Researcher: A tryptophan on a helix is the landmark of this site, on an autophagy-related protein from Alveolata. The binder is a nanobody, numbered sequentially along its chain.

Target: MAATTSLKESIPFEKRAAEATRILAKYPDRIPVICEKAPTCTLPEIQKKKFLVPSSMLCWEFKGIVLNNIHKVQQTAGGAMSSQEVIYLLADNKATKTGAPLAEIYENHKSDDGFLYMTYTAENTLGAVSSRLPL

Starting nanobody: QVQLVESGGGLVQAGGSLRLSCAASGFTGSIYVMAWYRQAPGKEREWVAAIFDSGGDTRYADSVKGRFTISRDNAKNTVYLQMNSLKPEDTAVYYCNVKAEDEDGIINSYWGQGTQVTVSA

Predicted starting complex, target first:
């Protein structure tokens, strides 16, 4: 079974860069984030993948937004709602600091096209950090 | 139009308790996070506590864990902060904050005007 192709892989750089440039010109106080499911993750794929968030938003706040979108997909599909799920947000395949503002994550991990790319997963990919990250 | 109205601040002796309320209205999109922040004189605003709309999960700054409790009345769209065992270092203006989508799907951060909490020795 073929893995779902990410937006970064499926859309040419120049199109992504043009979109980010337009967004940042119109919304200079926001962070343009693309957040997708990790390829091996069994969590639902969220419908909303592009987020425009305040630069002061903390990473754990954004994690809550992603979790809300996961729950929306679960409820729309008519399935039983999962208990309190723990998810991890990754940038550059590393868990993000939950207390860091997204502006800091953006400064350190933004793509050359101007977007911040993140993934969500049920598994922490950091080695010794196997305990759940707090919300 | 979005409105956040805080109440419940005041003067209290150390060891005392206060309960803050924030009534939220006028939101057209999903509300994701409701939170309390505080700003002491001469200091930067700092996060205190948050409650998530999905699942009702809560999160606290280390300085207030075990003393403060955030809660929400979903029917009234009101968030509360129960503050117990208050200390002089808790003296600050306390601000309600909500992160929510607007009608265009853009996530915004909304702030109340703040309510003063003063804890005397």
């Amino acid at each position: 079974m073929a893995a779902t192709t990410s937006l970064k892989e499926s859309i040419p750089f120049e199109k992504r860069a043009a979109e980010a440039t337009r967004i940042l010109a119109k919304y200079p106080d926001r962070i343009p984030v693309i957040c997708e499911k990790a390829p091996t993750c069994t969590l639902p794929e969220i419908q909303k993948k592009k987020f425009l968030v305040p630069s002061s938003m903390l990473c754990w706040e954004f994690k809550g937004i992603v979790l809300n979108n996961i729950h929306k997909v679960q409820q729309t599909a008519g399935g039983a709602m999962s208990s309190q799920e723990v998810i991890y947000l990754l940038a550059d395949n590393k868990a993000t600091k939950t207390g860091a503002p997204l502006a800091e994550i953006y400064e350190n991990h933004k793509s050359d096209d101007g977007f911040l790319y993140m993934t969500y997963t049920a598994e922490n990919t950091l080695g010794a950090v196997s305990s759940r990250l707090p919300l | 139009q979005v409105q956040l109205v805080e109440s419940g601040g005041g003067l209290v002796q150390a060891g005392g308790s206060l309960r803050l309320s924030c009534a939220a209205s006028g939101f057209t999109g999903s509300i994701y996070v409701m939170a309390w922040y505080r700003q002491a004189p001469g200091k930067e605003r700092e996060w205190v506590a948050a409650i998530f709309d999905s699942g009702g999960d809560t999160r606290y700054a280390d300085s207030v864990k075990g003393r403060f409790t955030i809660s929400r009345d979903n029917a009234k769209n009101t968030v509360y902060l129960q503050m117990n065992s208050l200390k002089p270092e808790d003296t600050a203006v306390y601000y309600c904050n909500v992160k929510a989508e607007d009608e265009d799907g853009i996530i915004n951060s909304y702030w109340g005007q703040g309510t003063q909490v003063t804890v005397s020795a």

How do they meet?

Modeller: Every structure and effect here is computed, with no measurement behind it. The binder's CDR2 and framework Trp47 surround that tryptophan, Trp60. CDR1 lies against the same target helix, while CDR3 reaches Glu61 and pairs backbone to backbone with the target's strand at Leu52.

Researcher: The first trial changes serine 54 to valine in CDR2. Does that disrupt association?

Modeller: No, predicted association is about the same, so the starting design remains the parent, our best so far. Serine touches the target's Asn68 and hydrogen-bonds to His71. Valine rests against both, perhaps making up in nonpolar contact for the lost hydroxyl.

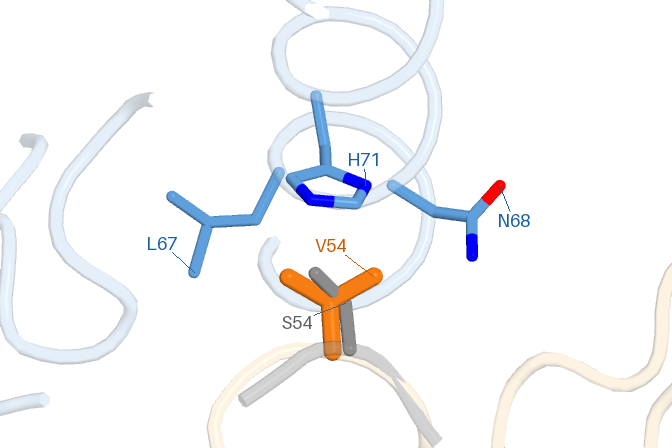
Serine 54 to valine near the target's Leu67, Asn68 and His71, with the old side chain gray, the new one orange and target residues blue. The close-ups each come from a single predicted structure, whose polar contacts are dashed; some don't hold up in repeat predictions, and the text doesn't count them.

Researcher: Rate serine 30 to threonine in CDR1: helps, hurts, or neutral?

Modeller: It is predicted to help, and Thr30 joins the parent. The contacts don't explain why. Serine hydrogen-bonds to the target's Lys72, which threonine only grazes, and the binder's Gly105 loses a backbone hydrogen bond to Lys48.

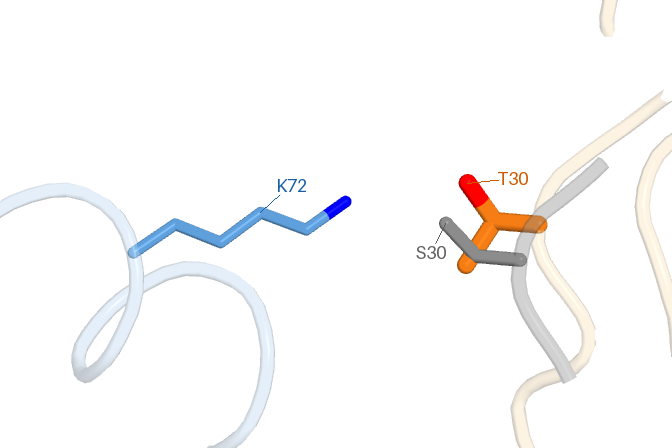
Serine 30 to threonine beside the target's Lys72.

Researcher: Classify serine 54 to valine with aspartate 57 to arginine, both in CDR2.

Modeller: Affinity-enhancing, by prediction, and both are carried forward. Val54 again lies against the target's Asn68 and His71. Asp57 hardly reaches the target's Ser83, whereas the longer arginine contacts Leu67, Gln84 and Glu85 and hydrogen-bonds to the backbone of Ser83, Gln84 and Glu85. Arginine is a plausible contributor, since valine alone was neutral, but that was on a different parent.

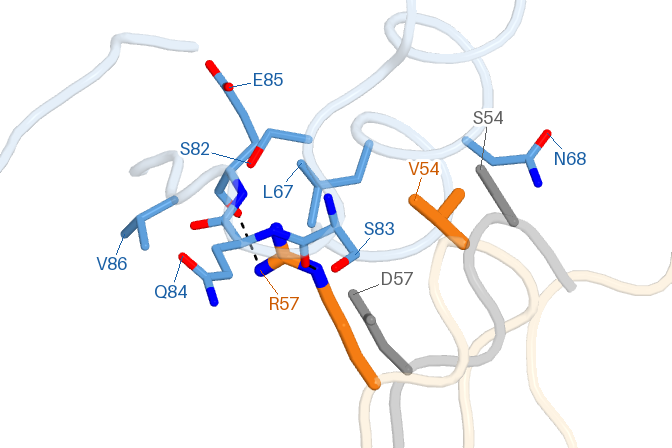
Aspartate 57 to arginine and serine 54 to valine, with the target's Leu67, Asn68 and loop from Ser82 to Val86.

Researcher: Isoleucine 106 to arginine in CDR3 would impair recognition. True?

Modeller: True, predicted recognition is severely impaired. Isoleucine nestles against the target's Tyr27 and Leu52. Arginine keeps both contacts and hydrogen-bonds to Tyr27, but brings a positive charge close to the target's Arg30. Repulsion is a likely cause, and the binder's Ile107 also loses its backbone hydrogen bond to Arg30.

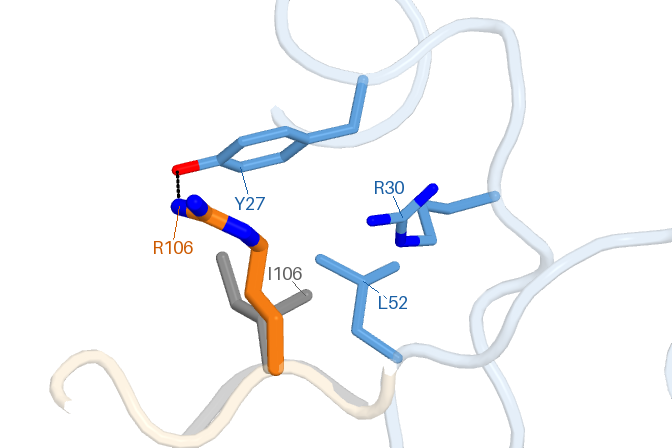
Isoleucine 106 to arginine among the target's Tyr27, Arg30 and Leu52.

Researcher: Does arginine 57 to tyrosine disrupt association?

Modeller: No, it is essentially unaffected in the model, and the parent keeps arginine. Tyrosine only brushes the target's Leu67 and Glu85. The hydrogen bonds to the loop backbone vanish, as does one from the binder's Arg59 to Thr98, so these bonds seem to matter less than their appearance suggests.

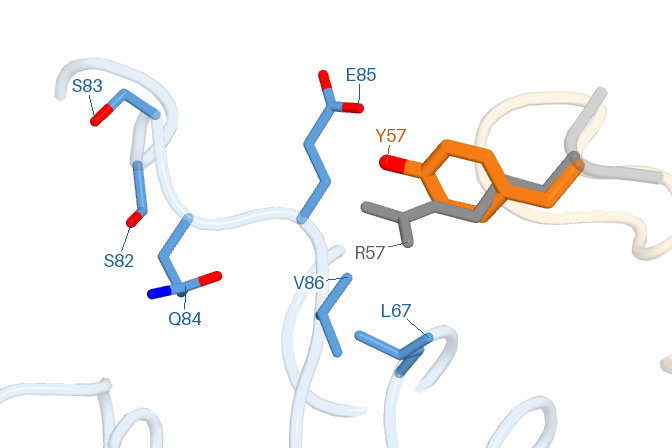
Arginine 57 to tyrosine near the target's Leu67 and loop from Ser82 to Val86.

Researcher: Rate tyrosine 32 to histidine in CDR1 with arginine 59 to valine in CDR2.

Modeller: The pair is predicted to hurt. Tyr32 covers the target's Ile65 and Asn68, while the smaller histidine keeps only Ile65. Arg59 lies against the target's Trp60 and bonds to Thr98, while valine makes no lasting contact. The binder's Arg57 also loses bonds to the loop. Either mutation could be responsible.

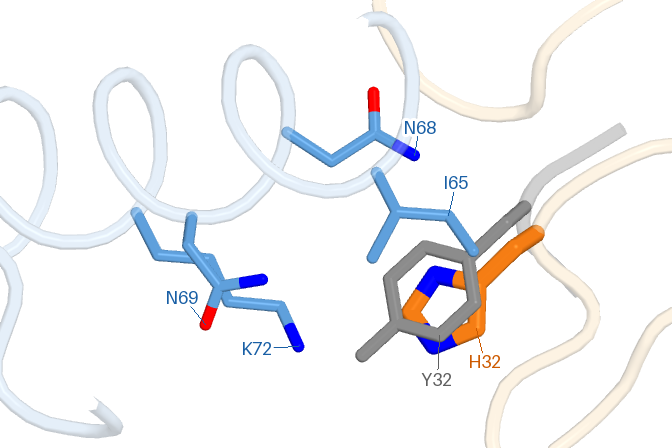
Tyrosine 32 to histidine beside the target's Ile65 and Asn68.

Researcher: Classify isoleucine 106 to valine with isoleucine 107 to proline, in CDR3.

Modeller: Strongly affinity-reducing in the prediction, which no longer places the binder with any certainty. In the parent, Ile107 pairs with the backbone of the target's Leu52 and sets its side chain against Val53, Pro54 and Ile65. Proline has no amide hydrogen to donate and fits strands poorly, so it may break that pairing. Shortening Ile106, which touches the target's Tyr27 and Leu52, could also contribute.

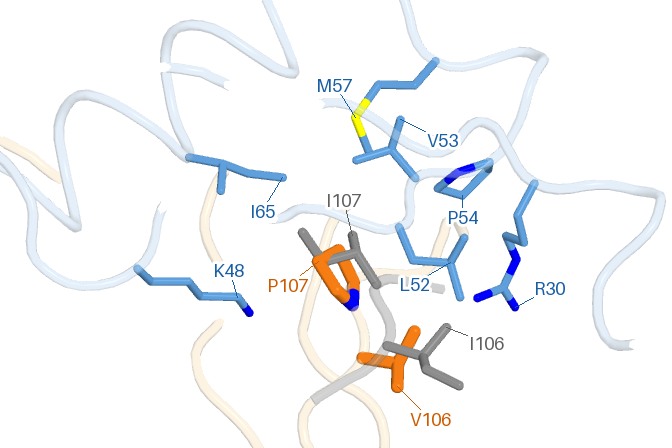
Isoleucine 107 to proline and isoleucine 106 to valine, with the target's Arg30, Leu52, Val53, Pro54 and Ile65.

Researcher: Phenylalanine 52 to isoleucine in CDR2 would impair recognition. True?

Modeller: Not true; predicted recognition stays steady, and the parent is unchanged. Phenylalanine touches the target's Trp60 and Gly64, and isoleucine only Gly64. An aromatic ring appears dispensable here.

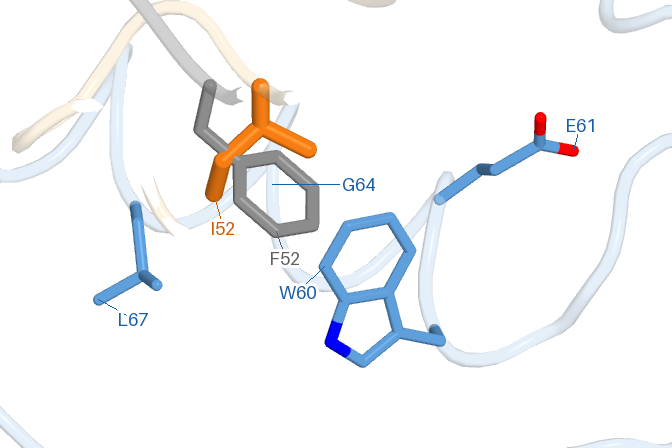
Phenylalanine 52 to isoleucine near the target's Trp60 and Gly64.

Researcher: Does lysine 99 to serine in CDR3 disrupt association?

Modeller: Yes, the model expects weaker association. Lysine lies along the target's Met57 and forms a salt bridge with Glu61. Serine, short and uncharged, scarcely reaches either. The binder's Tyr37 gains a hydrogen bond to Glu61, apparently a poor substitute.

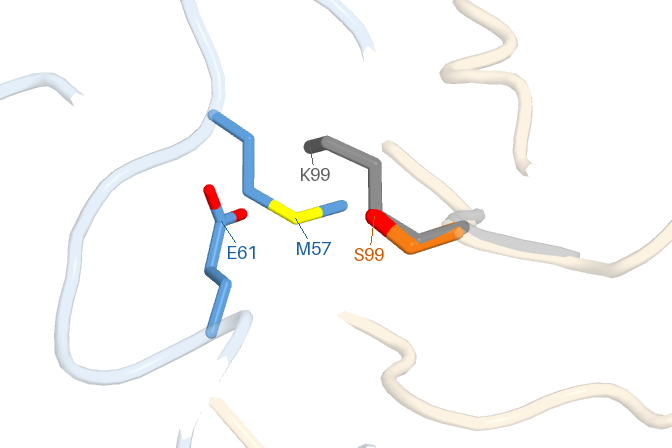
Lysine 99 to serine beside the target's Met57 and Glu61.

Researcher: Rate lysine 99 to histidine with glutamate 101 to glutamine, both in CDR3.

Modeller: They are predicted to hurt badly. Histidine still touches the target's Met57 and Glu61, but a hydrogen bond replaces the salt bridge. Glutamine gives up Glu101's salt bridge with the target's Lys48. The binder's Ile107 also loses its hold on Arg30 and Pro54. Removing both charge pairs probably loosens CDR3, though I can't divide the cost between them.

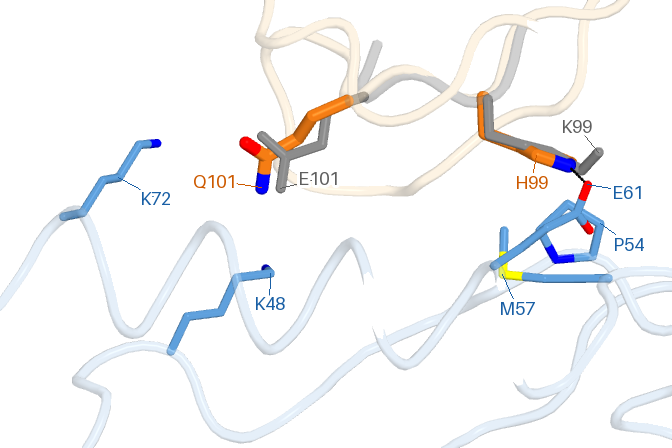
Lysine 99 to histidine and glutamate 101 to glutamine, with the target's Lys48, Met57 and Glu61.

Researcher: Classify tyrosine 32 to serine with arginine 59 to tyrosine.

Modeller: Affinity-reducing, as modelled. Ser32 still touches the target's Ile65 and now hydrogen-bonds to Asn68, but Tyr59 leaves Trp60 and Thr98 and merely skims Lys63. Bonds come and go elsewhere too, including the loss of one from the binder's Asp53 to Asn68. Again, the effects of positions 32 and 59 can't be separated.

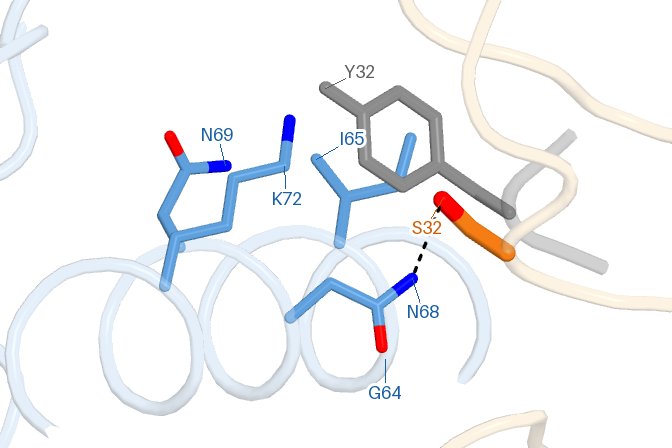
Tyrosine 32 to serine near the target's Ile65 and Asn68.

Researcher: Phenylalanine 52 to leucine, with asparagine 108 to leucine in CDR3, would impair recognition. True?

Modeller: True, predicted recognition suffers. The binder's Leu52 keeps contact with Trp60 but leaves Gly64. Leu108 cannot make asparagine's hydrogen bond to the target's Arg30, and the binder's Ile107 loses its bond there too. Since position 52 tolerated isoleucine, I suspect the nonpolar side chain beside Arg30, though it isn't tested alone.

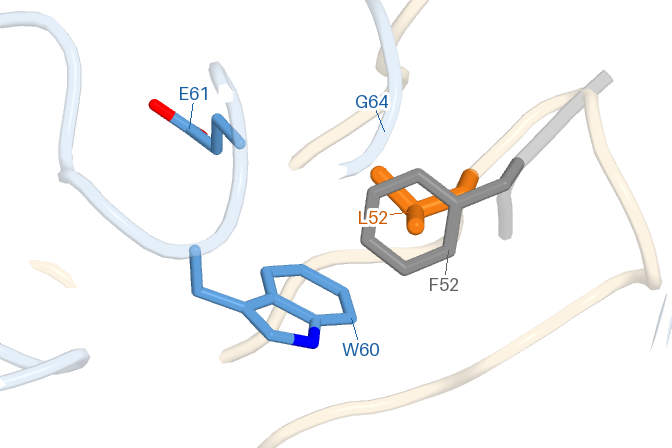
Phenylalanine 52 to leucine beside the target's Trp60, Glu61 and Gly64.

Researcher: Does valine 54 to aspartate with arginine 57 to aspartate disrupt association?

Modeller: No, predicted association hardly moves, and the parent stands. Asp54 keeps valine's contacts with the target's Asn68 and His71 and adds a hydrogen bond to His71. Asp57 lets go of the target altogether. The new bond may offset that loss, or Arg57 may simply contribute little.

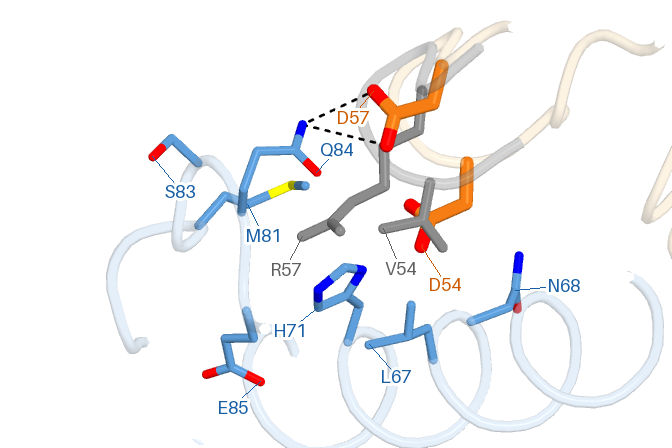
Valine 54 to aspartate and arginine 57 to aspartate, with the target's Asn68, His71 and Ser83 to Glu85.

Researcher: Rate serine 109 to leucine in CDR3.

Modeller: It hurts, according to the prediction. Both side chains rest against the target's Pro54, so the contacts leave the drop unexplained.

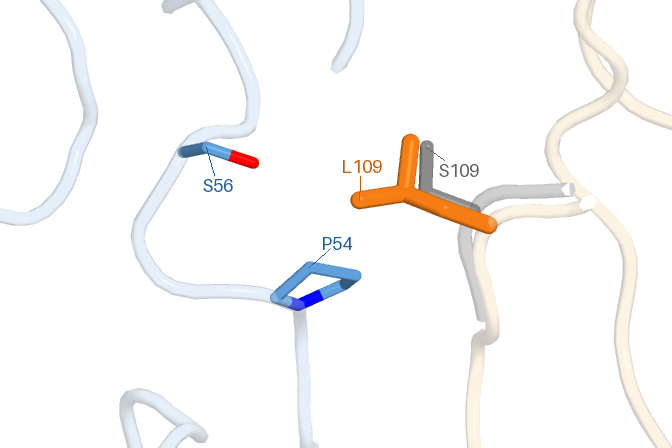
Serine 109 to leucine near the target's Pro54 and Ser56.

Researcher: Classify glycine 105 to glutamine in CDR3.

Modeller: Neutral in predicted affinity, so glycine stays. Glutamine turns a glancing contact with the target's Lys48 into a hydrogen bond, while the binder's Arg59 loses its bond to Thr98. A bond to a flexible lysine often gains little, because water serves both partners nearly as well.

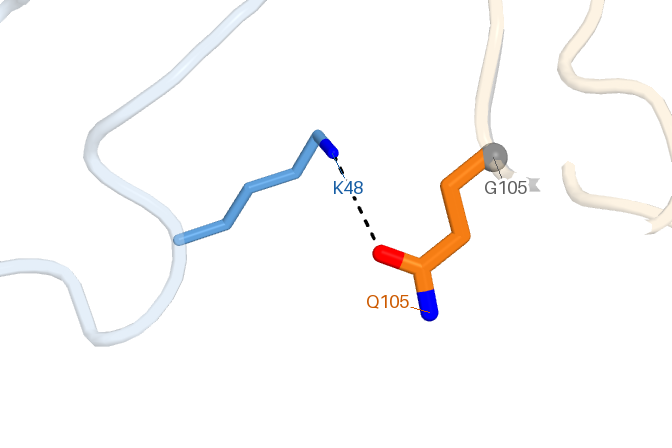
Glycine 105 to glutamine beside the target's Lys48.

Researcher: Arginine 59 to leucine would impair recognition. True?

Modeller: True, the model expects it to be impaired. Leucine still meets the target's Trp60 but cannot hydrogen-bond to Thr98. That bond also disappears in neutral trials, so it is unlikely to be the whole explanation. Arginine's flat, charged end may suit the tryptophan ring better, which would also fit the valine and tyrosine variants.

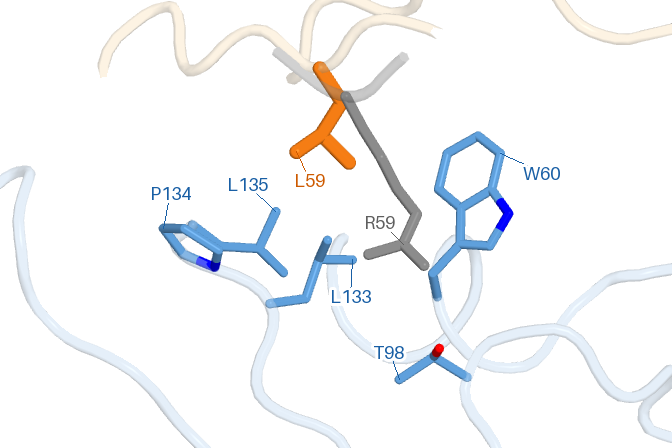
Arginine 59 to leucine near the target's Trp60 and Thr98.

Researcher: Does phenylalanine 52 to leucine, with aspartate 104 to proline in CDR3, disrupt association?

Modeller: No, predicted association is promoted, and this becomes the parent. The binder's Leu52 keeps Trp60 and trades Gly64 for Leu135. Asp104 has no stable contact and proline only grazes the target's Lys48, but neighbouring Gly105 now pairs with the backbone of the target's Leu52. Meanwhile the binder's Ile106 leaves that residue and Tyr27. Proline may shape the loop for longer strand pairing, although neither mutation is isolated.

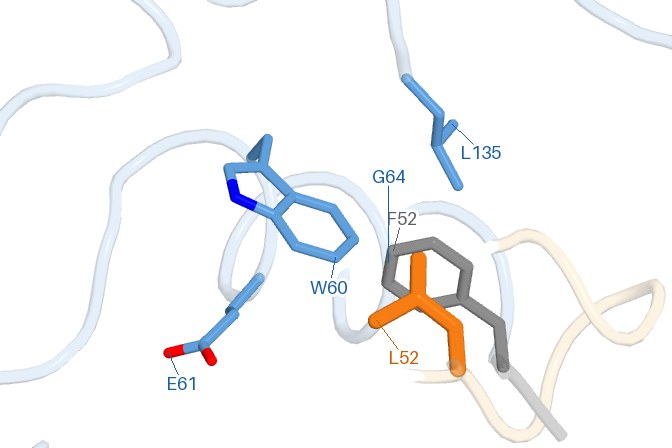
Phenylalanine 52 to leucine with the target's Trp60, Gly64 and Leu135.

Researcher: Rate valine 33 to isoleucine in CDR1 with serine 109 to isoleucine.

Modeller: Neutral by prediction, so neither is kept. Ile33 touches the target's Glu61 and Ile109 touches Pro54, just as the smaller residues do. Isoleucine's tolerance at 109, albeit with a second mutation and a new parent, suggests that bulk alone doesn't explain leucine's result.

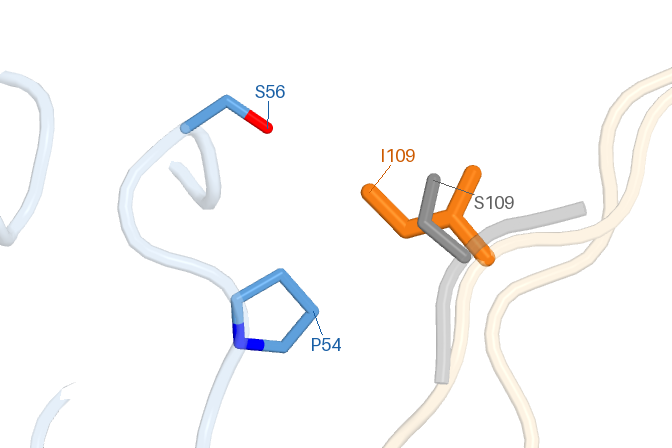
Serine 109 to isoleucine near the target's Pro54 and Ser56.

Researcher: Which design is best overall?

Modeller: The one carrying Thr30, Leu52, Val54, Arg57 and Pro104. It is predicted to bind far better than the start, with a confidently modelled interface.

Final nanobody: QVQLVESGGGLVQAGGSLRLSCAASGFTGTIYVMAWYRQAPGKEREWVAAILDVGGRTRYADSVKGRFTISRDNAKNTVYLQMNSLKPEDTAVYYCNVKAEDEPGIINSYWGQGTQVTVSA

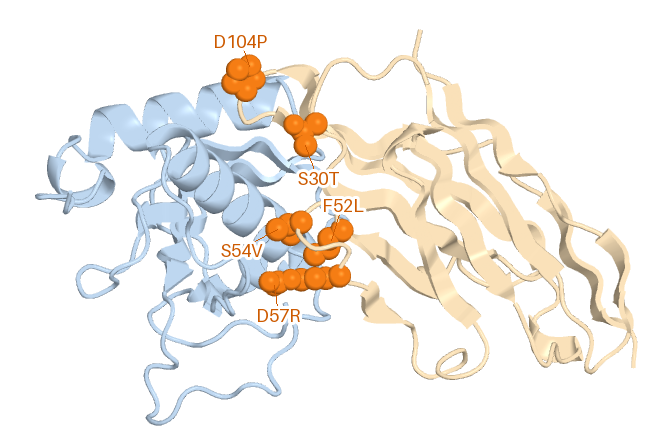
The whole final complex, with the target pale blue, the binder pale orange and side chains that differ from the start as orange spheres.

Researcher: What does this target want from a binder?

Modeller: The predictions favor a CDR3 that pairs with the target's strand at Leu52, through the binder's Gly105 and Ile107, with that isoleucine against Val53, Pro54 and Ile65. They favor a positive side chain at 99 for the target's Glu61 and arginine at 59 against Trp60. With less certainty, they favor glutamate at 101 for Lys48, a polar residue at 108 for Arg30 and tyrosine at 32 over Ile65 and Asn68.

Threonine is preferred at 30, and leucine at 52 does well together with proline at 104. Positions 54 and 57 accept varied chemistry. The predictions argue against positive charge at 106 near the target's Arg30, leucine at 109 and, probably, proline at 107 within the paired strand.